The target was an SCP2 sterol-binding domain-containing protein from Micromonosporaceae. Its binding site combined a helical surface with neighboring strands and loops, and the binder was a nanobody of 119 residues.

Target sequence: MADPTAEFFSRIEERGPDLLPAKARGTLRFDLDRDGQVGHWFVAINRGNVLVSHEEREADCVVATEKELFDKLATGEVQVLAAYNRNDLTVRGNLPLLLVFRRAFPSPPGTRDPRERIRERFAGRGGASHRERRP

Starting nanobody: QLQLVESGGGLVQPGGSLRLSCEASGSIFSSYSMAWYRQAPGKQRELVAWINRYGNPLYADSVKGRFTISRDNAKNTVYLQMNSLRPEDTAIYYCAAGPQHSFGRPDHWGKGTPVTVSS

Backbone model:
């Protein structure tokens, strides 16, 4: 079985510029506990580019949670805000950075990205131009 | 094991340009992140630029807009194009490499190539 957390971080290292705002900048660290062993994922973001290490470095935002829960965030089974609101995430530091970074997490199956809904709404404002029927 | 050999250093006037090259051998280059570090006399070695295996870069603030890191996986080579050079860019420049998820902690180092920016 693949490690959903490792796959998530590899995906954002590859696709960060497509997933994050172009002005995204800062550092996060995710401290993921499994059976008393804490794994560290340090994340540097610059202009949407994402670089990752396993160092326990100070970061602008530190998020602590269980590895099993993070696997569910990484697959979209659980949403970051939902986990935060249930106190399943311990967040220290720059919470706004986490809110920006959550854009990198997948949506639940069958649920559209809210940004897609916004784009569709604005496109719909100007979108009465369906091709006219020909006589 | 990955071996790294830098070239392209030298003496250049302020405002000038240099292009550093680092050729890798001994392991699969395309699976590595690559970086340039520099160390001026009496200072700690510092990251200049990092490029992950997918080609996405990160730069130190002191060189942003002036330096460009790039890689050519077909040639097993990473480059640092240094433009608008300043005396404070004077240092020994080191090529470095690390595996996936090793940002900031490379585990292979070249021997370095000196760059001097002076009139």
């Amino acid at each position: 079985m693949a490690d959903p957390t490792a796959e998530f971080f590899s995906r954002i290292e590859e696709r960060g510029p497509d997933l994050l705002p172009a002005k995204a900048r800062g550092t996060l660290r995710f401290d993921l506990d499994r059976d008393g062993q804490v794994g560290h994922w340090f994340v540097a973001i610059n202009r949407g580019n994402v670089l990752v290490s396993h160092e326990e470095r100070e970061a602008d935002c530190v998020v602590a949670t269980e590895k099993e829960l993070f696997d569910k965030l990484a697959t979209g089974e659980v949403q970051v805000l939902a986990a935060y609101n249930r106190n399943d995430l311990t967040v220290r530091g720059n919470l706004p950075l986490l809110l920006v970074f959550r854009r990198a997490f997948p949506s639940p199956p069958g649920t559209r990205d809210p940004r897609e809904r916004i784009r569709e709404r604005f496109a719909g404002r100007g979108g009465a131009s369906h091709r006219e029927r020909r006589p | 094991q990955l071996q790294l050999v830098e070239s392209g250093g030298g003496l250049v006037q302020p405002g000038g340009s240099l292009r550093l090259s680092c050729e890798a051998s001994g392991s699969i280059f395309s699976s590595y992140s690559m970086a340039w570090y520099r160390q001026a006399p009496g200072k700690q070695r510092e990251l200049v630029a990092w490029i992950n295996r997918y080609g996405n870069p990160l730069y130190a603030d002191s060189v942003k807009g002036r330096f460009t890191i790039s890689r050519d996986n077909a040639k097993n080579t990473v480059y640092l194009q240094m433009n608008s050079l300043r005396p404070e860019d004077t240092a020994i420049y080191y090529c470095a490499a690390g595996p996936q998820h090793s940002f900031g902690r490379p585990d292979h180092w070249g021997k370095g190539t000196p760059v001097t920016v002076s009139s």

Residues are numbered sequentially along each chain, without an antibody numbering scheme. The helical part of the target's site included A6, F9, S10, E13 and E14, while the strands supplied W41, F42, A44, N46, N49, L51 and V52. The nanobody met this surface mainly through its CDR2 and CDR3 loops.

Each round made one substitution in the baseline, the best design up to that point. All structures and binding effects described here were computed, and would need confirmation by experiment.

## Round 1: P57T

Computationally, the binder carrying P57T bound far less favorably than the baseline. The backbone of P57, in CDR2, had formed a hydrogen bond with target N49, and the variant could not be placed reliably. Proline restricts backbone rotation, so it may have held the loop in a shape suited to that bond.

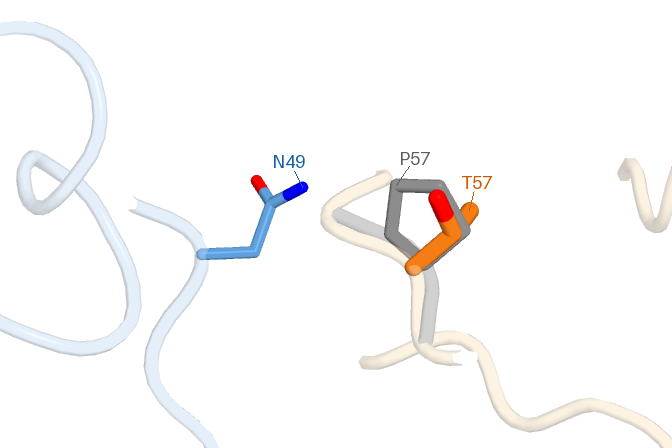
P57T near target N49, with the variant overlaid on the baseline pose, the old side chain gray, the new one orange and the target residue blue. These views use one predicted model apiece and draw its polar contacts as dashes; the text counts only contacts that most of the models share.

## Round 2: L58N

With L58N, the nanobody was predicted to bind much less strongly. In CDR2, leucine had rested against target N46 and L51, whereas asparagine reached only L51, probably a poor partner for its polar amide. Elsewhere, binder H101 gained packing against target S10, and binder R105 lost its salt bridge to target E55.

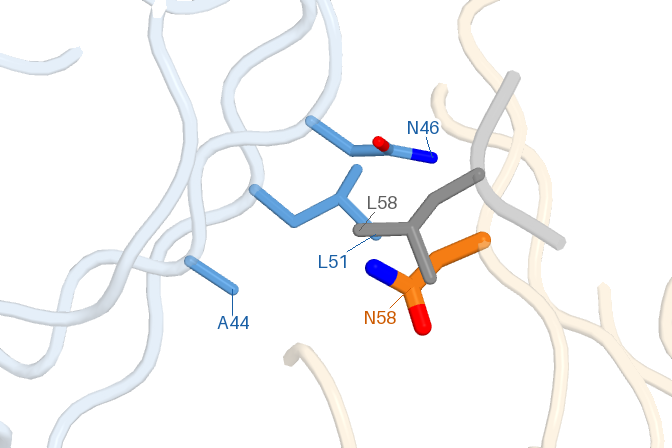
L58N beside target A44, N46 and L51.

## Round 3: Y54R

The model estimated that Y54R greatly diminished binding. This CDR2 tyrosine had lain against target E13 and E14. Although arginine might seem a natural partner for two glutamates, no dependable pose emerged, suggesting that opposite charge could not replace the ring's packing.

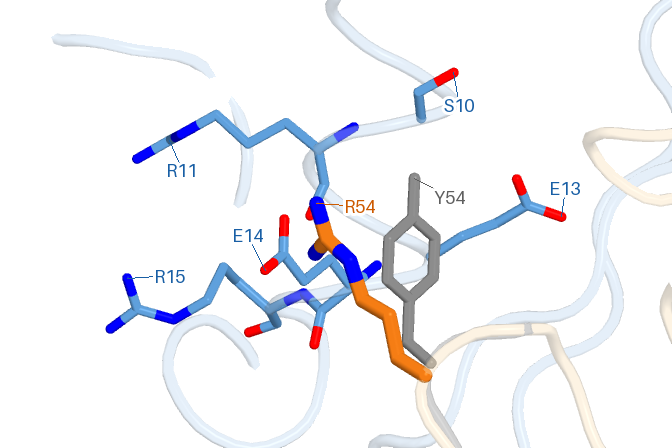
Y54R overlaid on the baseline pose, near target S10, R11, E13, E14 and R15.

## Round 4: Y54V

Swapping in Y54V left a much weaker predicted binder, with no trustworthy placement. Valine is hydrophobic but short, and probably could not cover target E13 and E14 as tyrosine had. Both substitutions at this position pointed to the value of a broad, flat side chain.

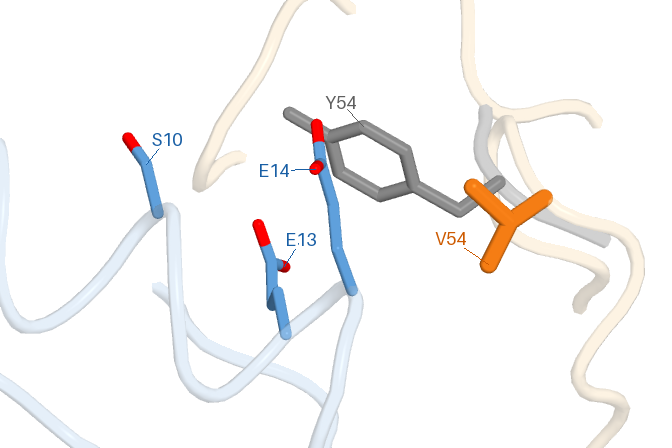
Y54V beside target S10, E13 and E14.

## Round 5: H101Y

Judged against the baseline, H101Y conferred improved predicted binding. In CDR3, histidine had hydrogen-bonded to target S10 and E13 and touched W41 and V52. Tyrosine bonded to the backbone of target A6 and S10 and packed against F9, S10, E13, W41, V52 and H54. The larger ring appeared to fill the space between helix and strands more fully.

Two further hydrogen bonds formed, from binder Y54 to target S10 and from binder Q100 to target E13. H101Y was carried forward.

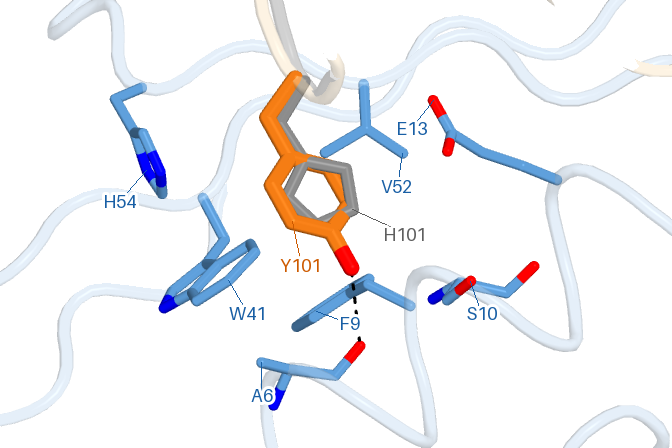
H101Y among target A6, F9, S10, E13, W41, V52 and H54.

## Round 6: Y101R

In the calculations, the binder carrying Y101R compared very unfavorably with the new baseline, and its position on the target was uncertain. Tyrosine's neighbors had included the nonpolar target residues F9, W41 and V52, surroundings that probably suited a flexible, charged side chain poorly.

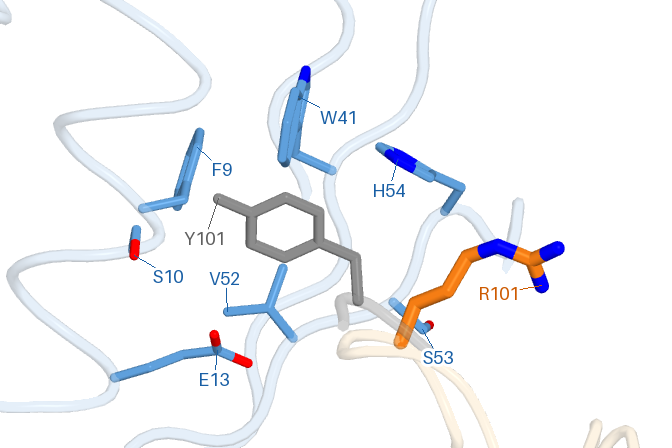
Y101R overlaid on the baseline pose, with target residues including F9, E13, W41 and V52.

## Round 7: Q100G

Once edited by Q100G, the nanobody was expected to bind far less strongly. The CDR3 glutamine had made hydrogen bonds to target S10 and E13. No reliable complex was obtained, but glycine has no side chain to make those bonds and may also have loosened the loop.

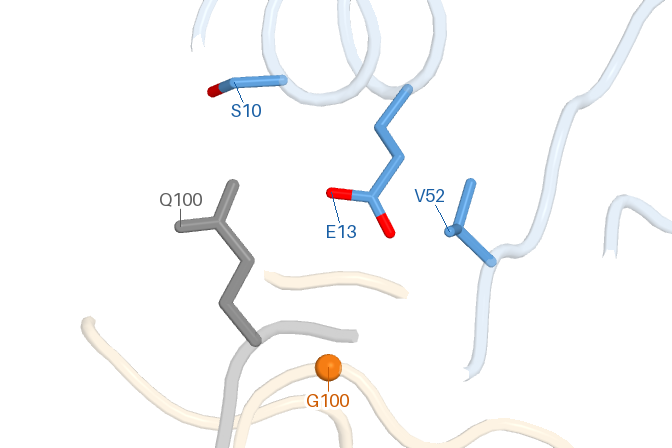
Q100G overlaid on the baseline pose, near target S10, E13 and V52.

## Round 8: P57V

By the model's estimate, P57V sharply reduced binding. Valine only grazed target N49 and L51, and the backbone hydrogen bond to N49 disappeared. The salt bridge from binder framework residue D61 to target R25 was also lost. As with threonine, a β-branched residue seemed unable to preserve the geometry set by proline.

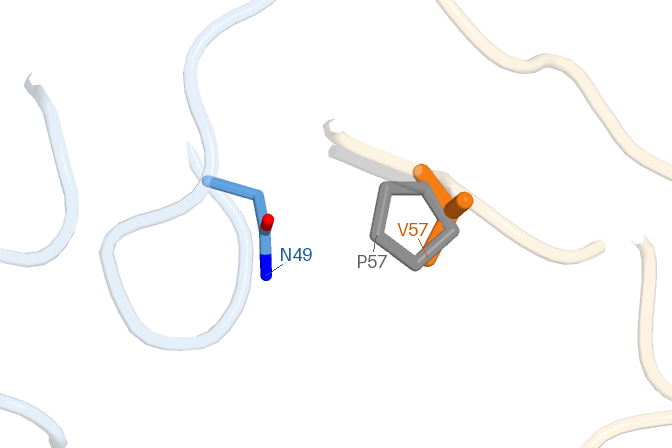
P57V beside target N49.

## Round 9: F103L

Introducing F103L made the nanobody a far weaker binder in the prediction. This CDR3 phenylalanine had covered target F42, A44, L51 and V52 while sharing a backbone hydrogen bond with V52. The variant's contacts could not be assigned with confidence. Since leucine is also hydrophobic, the ring's size and shape probably mattered.

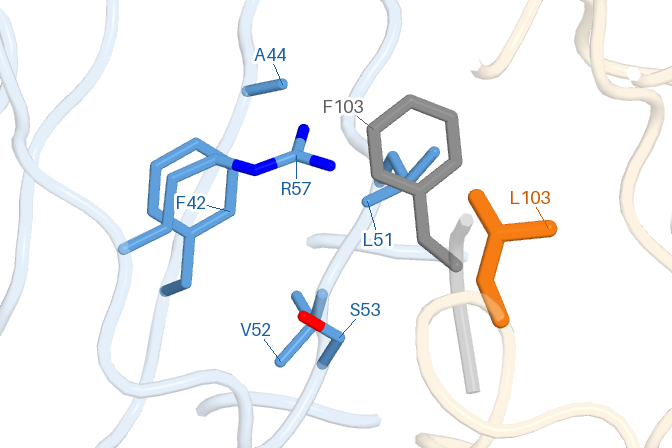
F103L with target residues including F42, A44, L51 and V52.

## Round 10: F103Q

Relative to the baseline, F103Q conferred greatly diminished computed binding, again without a credible pose. Glutamine offered a polar amide to the largely nonpolar strand surface where phenylalanine had sat. Like leucine, it lacked the aromatic face that this patch seemed to favor.

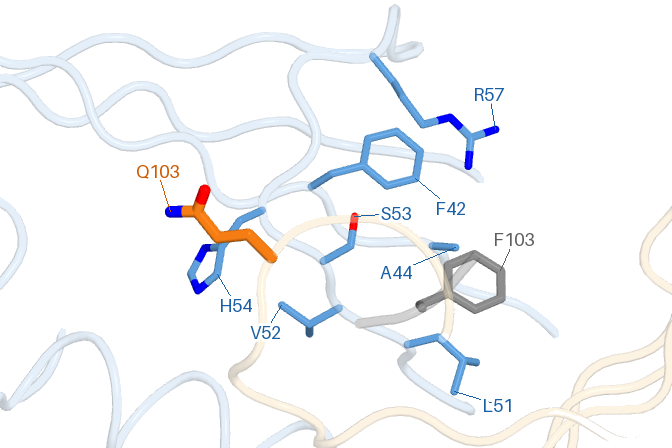
F103Q overlaid on the baseline pose, with target residues including F42, A44, L51 and V52.

## Round 11: S102F

The binder carrying S102F was computed to bind much less favorably than the baseline. In CDR3, S102 had made a backbone-to-backbone hydrogen bond with target V52. The variant could not be positioned reliably, but so close an approach between main chains may have left little room for a ring.

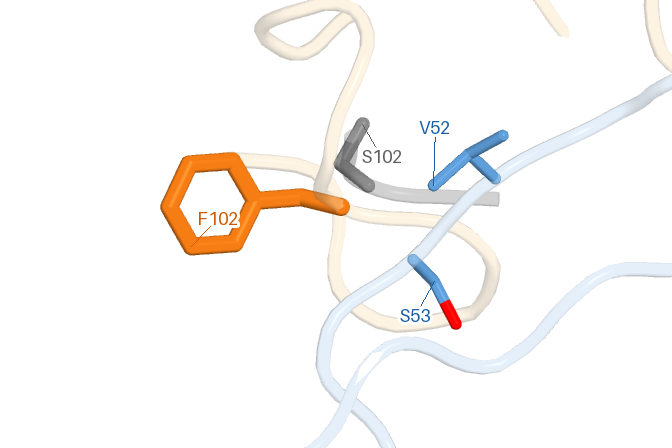
S102F beside target V52 and S53.

## Round 12: S102N

With S102N, the nanobody was predicted to bind far more weakly, and its pose was unresolved. Serine's bond to target V52 used only backbone atoms, so that contact alone did not explain the result. Both replacements were larger than serine, which suggested a limit on size.

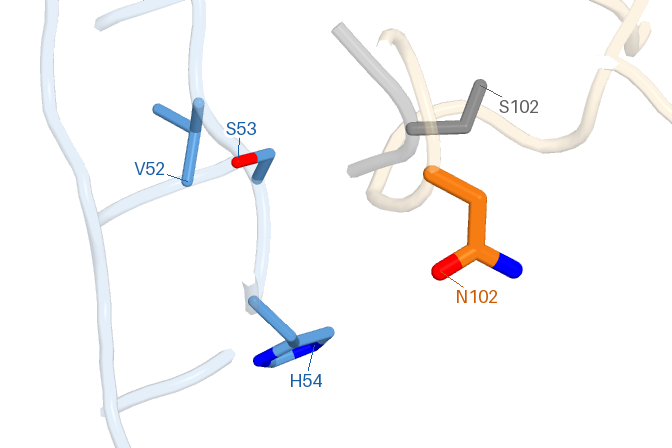
S102N beside target V52, S53 and H54.

## Round 13: Y101F

The model estimated that Y101F boosted binding. The hydrogen bonds to the backbone of target A6 and S10 were lost, as was the bond from binder Q100 to target E13. Phenylalanine nevertheless kept all of tyrosine's packing partners and added target A6.

A buried hydroxyl must give up its bonds to water, and tyrosine's bonds to the target may not have repaid that cost. The Y101F variant became the baseline.

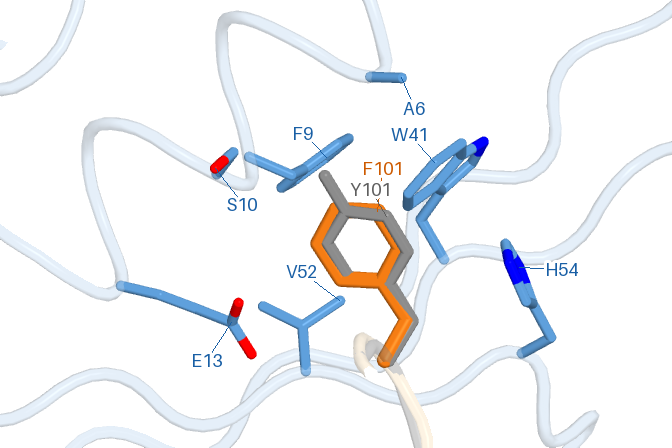
Y101F among target A6, F9, S10, E13, W41, V52 and H54.

## Round 14: R105S

Swapping in R105S left a binder predicted to be about as good as the baseline. The CDR3 arginine had packed against target E55 and formed a salt bridge with it, whereas serine made a hydrogen bond to the same residue. The charge pair apparently offered little advantage, as is common where water competes for both partners. The baseline kept R105.

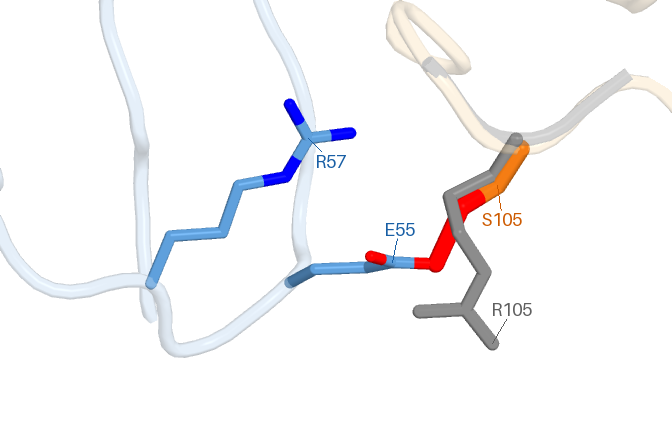
R105S beside target E55 and R57.

## Round 15: F101G

Judged against the baseline, F101G conferred much poorer predicted binding, and no convincing complex emerged. Glycine removed the ring that had linked the target's helix to W41, V52 and H54, presumably leaving that space unfilled and the loop more flexible.

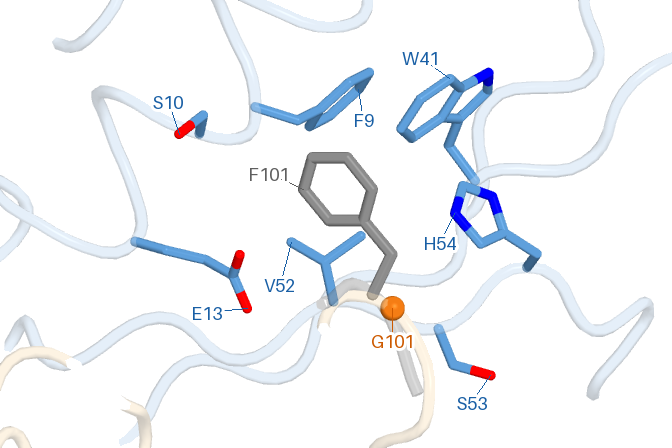
F101G with target residues including F9, E13, W41, V52 and H54.

## What the target favored

The best design differed from the start only by H101F, reached by way of tyrosine. It was predicted to bind far better than the starting nanobody, and its interface was modelled with confidence.

Final nanobody: QLQLVESGGGLVQPGGSLRLSCEASGSIFSSYSMAWYRQAPGKQRELVAWINRYGNPLYADSVKGRFTISRDNAKNTVYLQMNSLRPEDTAIYYCAAGPQFSFGRPDHWGKGTPVTVSS

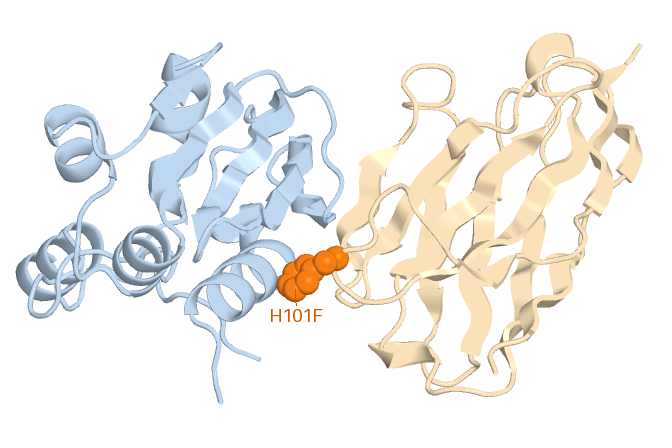
The final complex, with the target pale blue, the binder pale orange and the side chain changed by H101F as orange spheres.

The predictions favored two phenylalanines in the binder's CDR3: F101 between the target's helix and strands, and F103 on the nonpolar strand surface. Between them, the small S102 paired with the backbone of target V52, while binder Q100 supplied a polar contact to target S10. In CDR2, they favored an aromatic Y54, a rigid P57 and a hydrophobic L58. Binder W50, N52, N56 and D61 also made contacts, but were never varied.

Binder position 105 tolerated either arginine or serine. Elsewhere, the predictions argued against replacing interface rings with aliphatic, polar or charged chains, enlarging residue 102, giving up the proline at 57, placing a polar amide at 58, or introducing glycine at 100 or 101.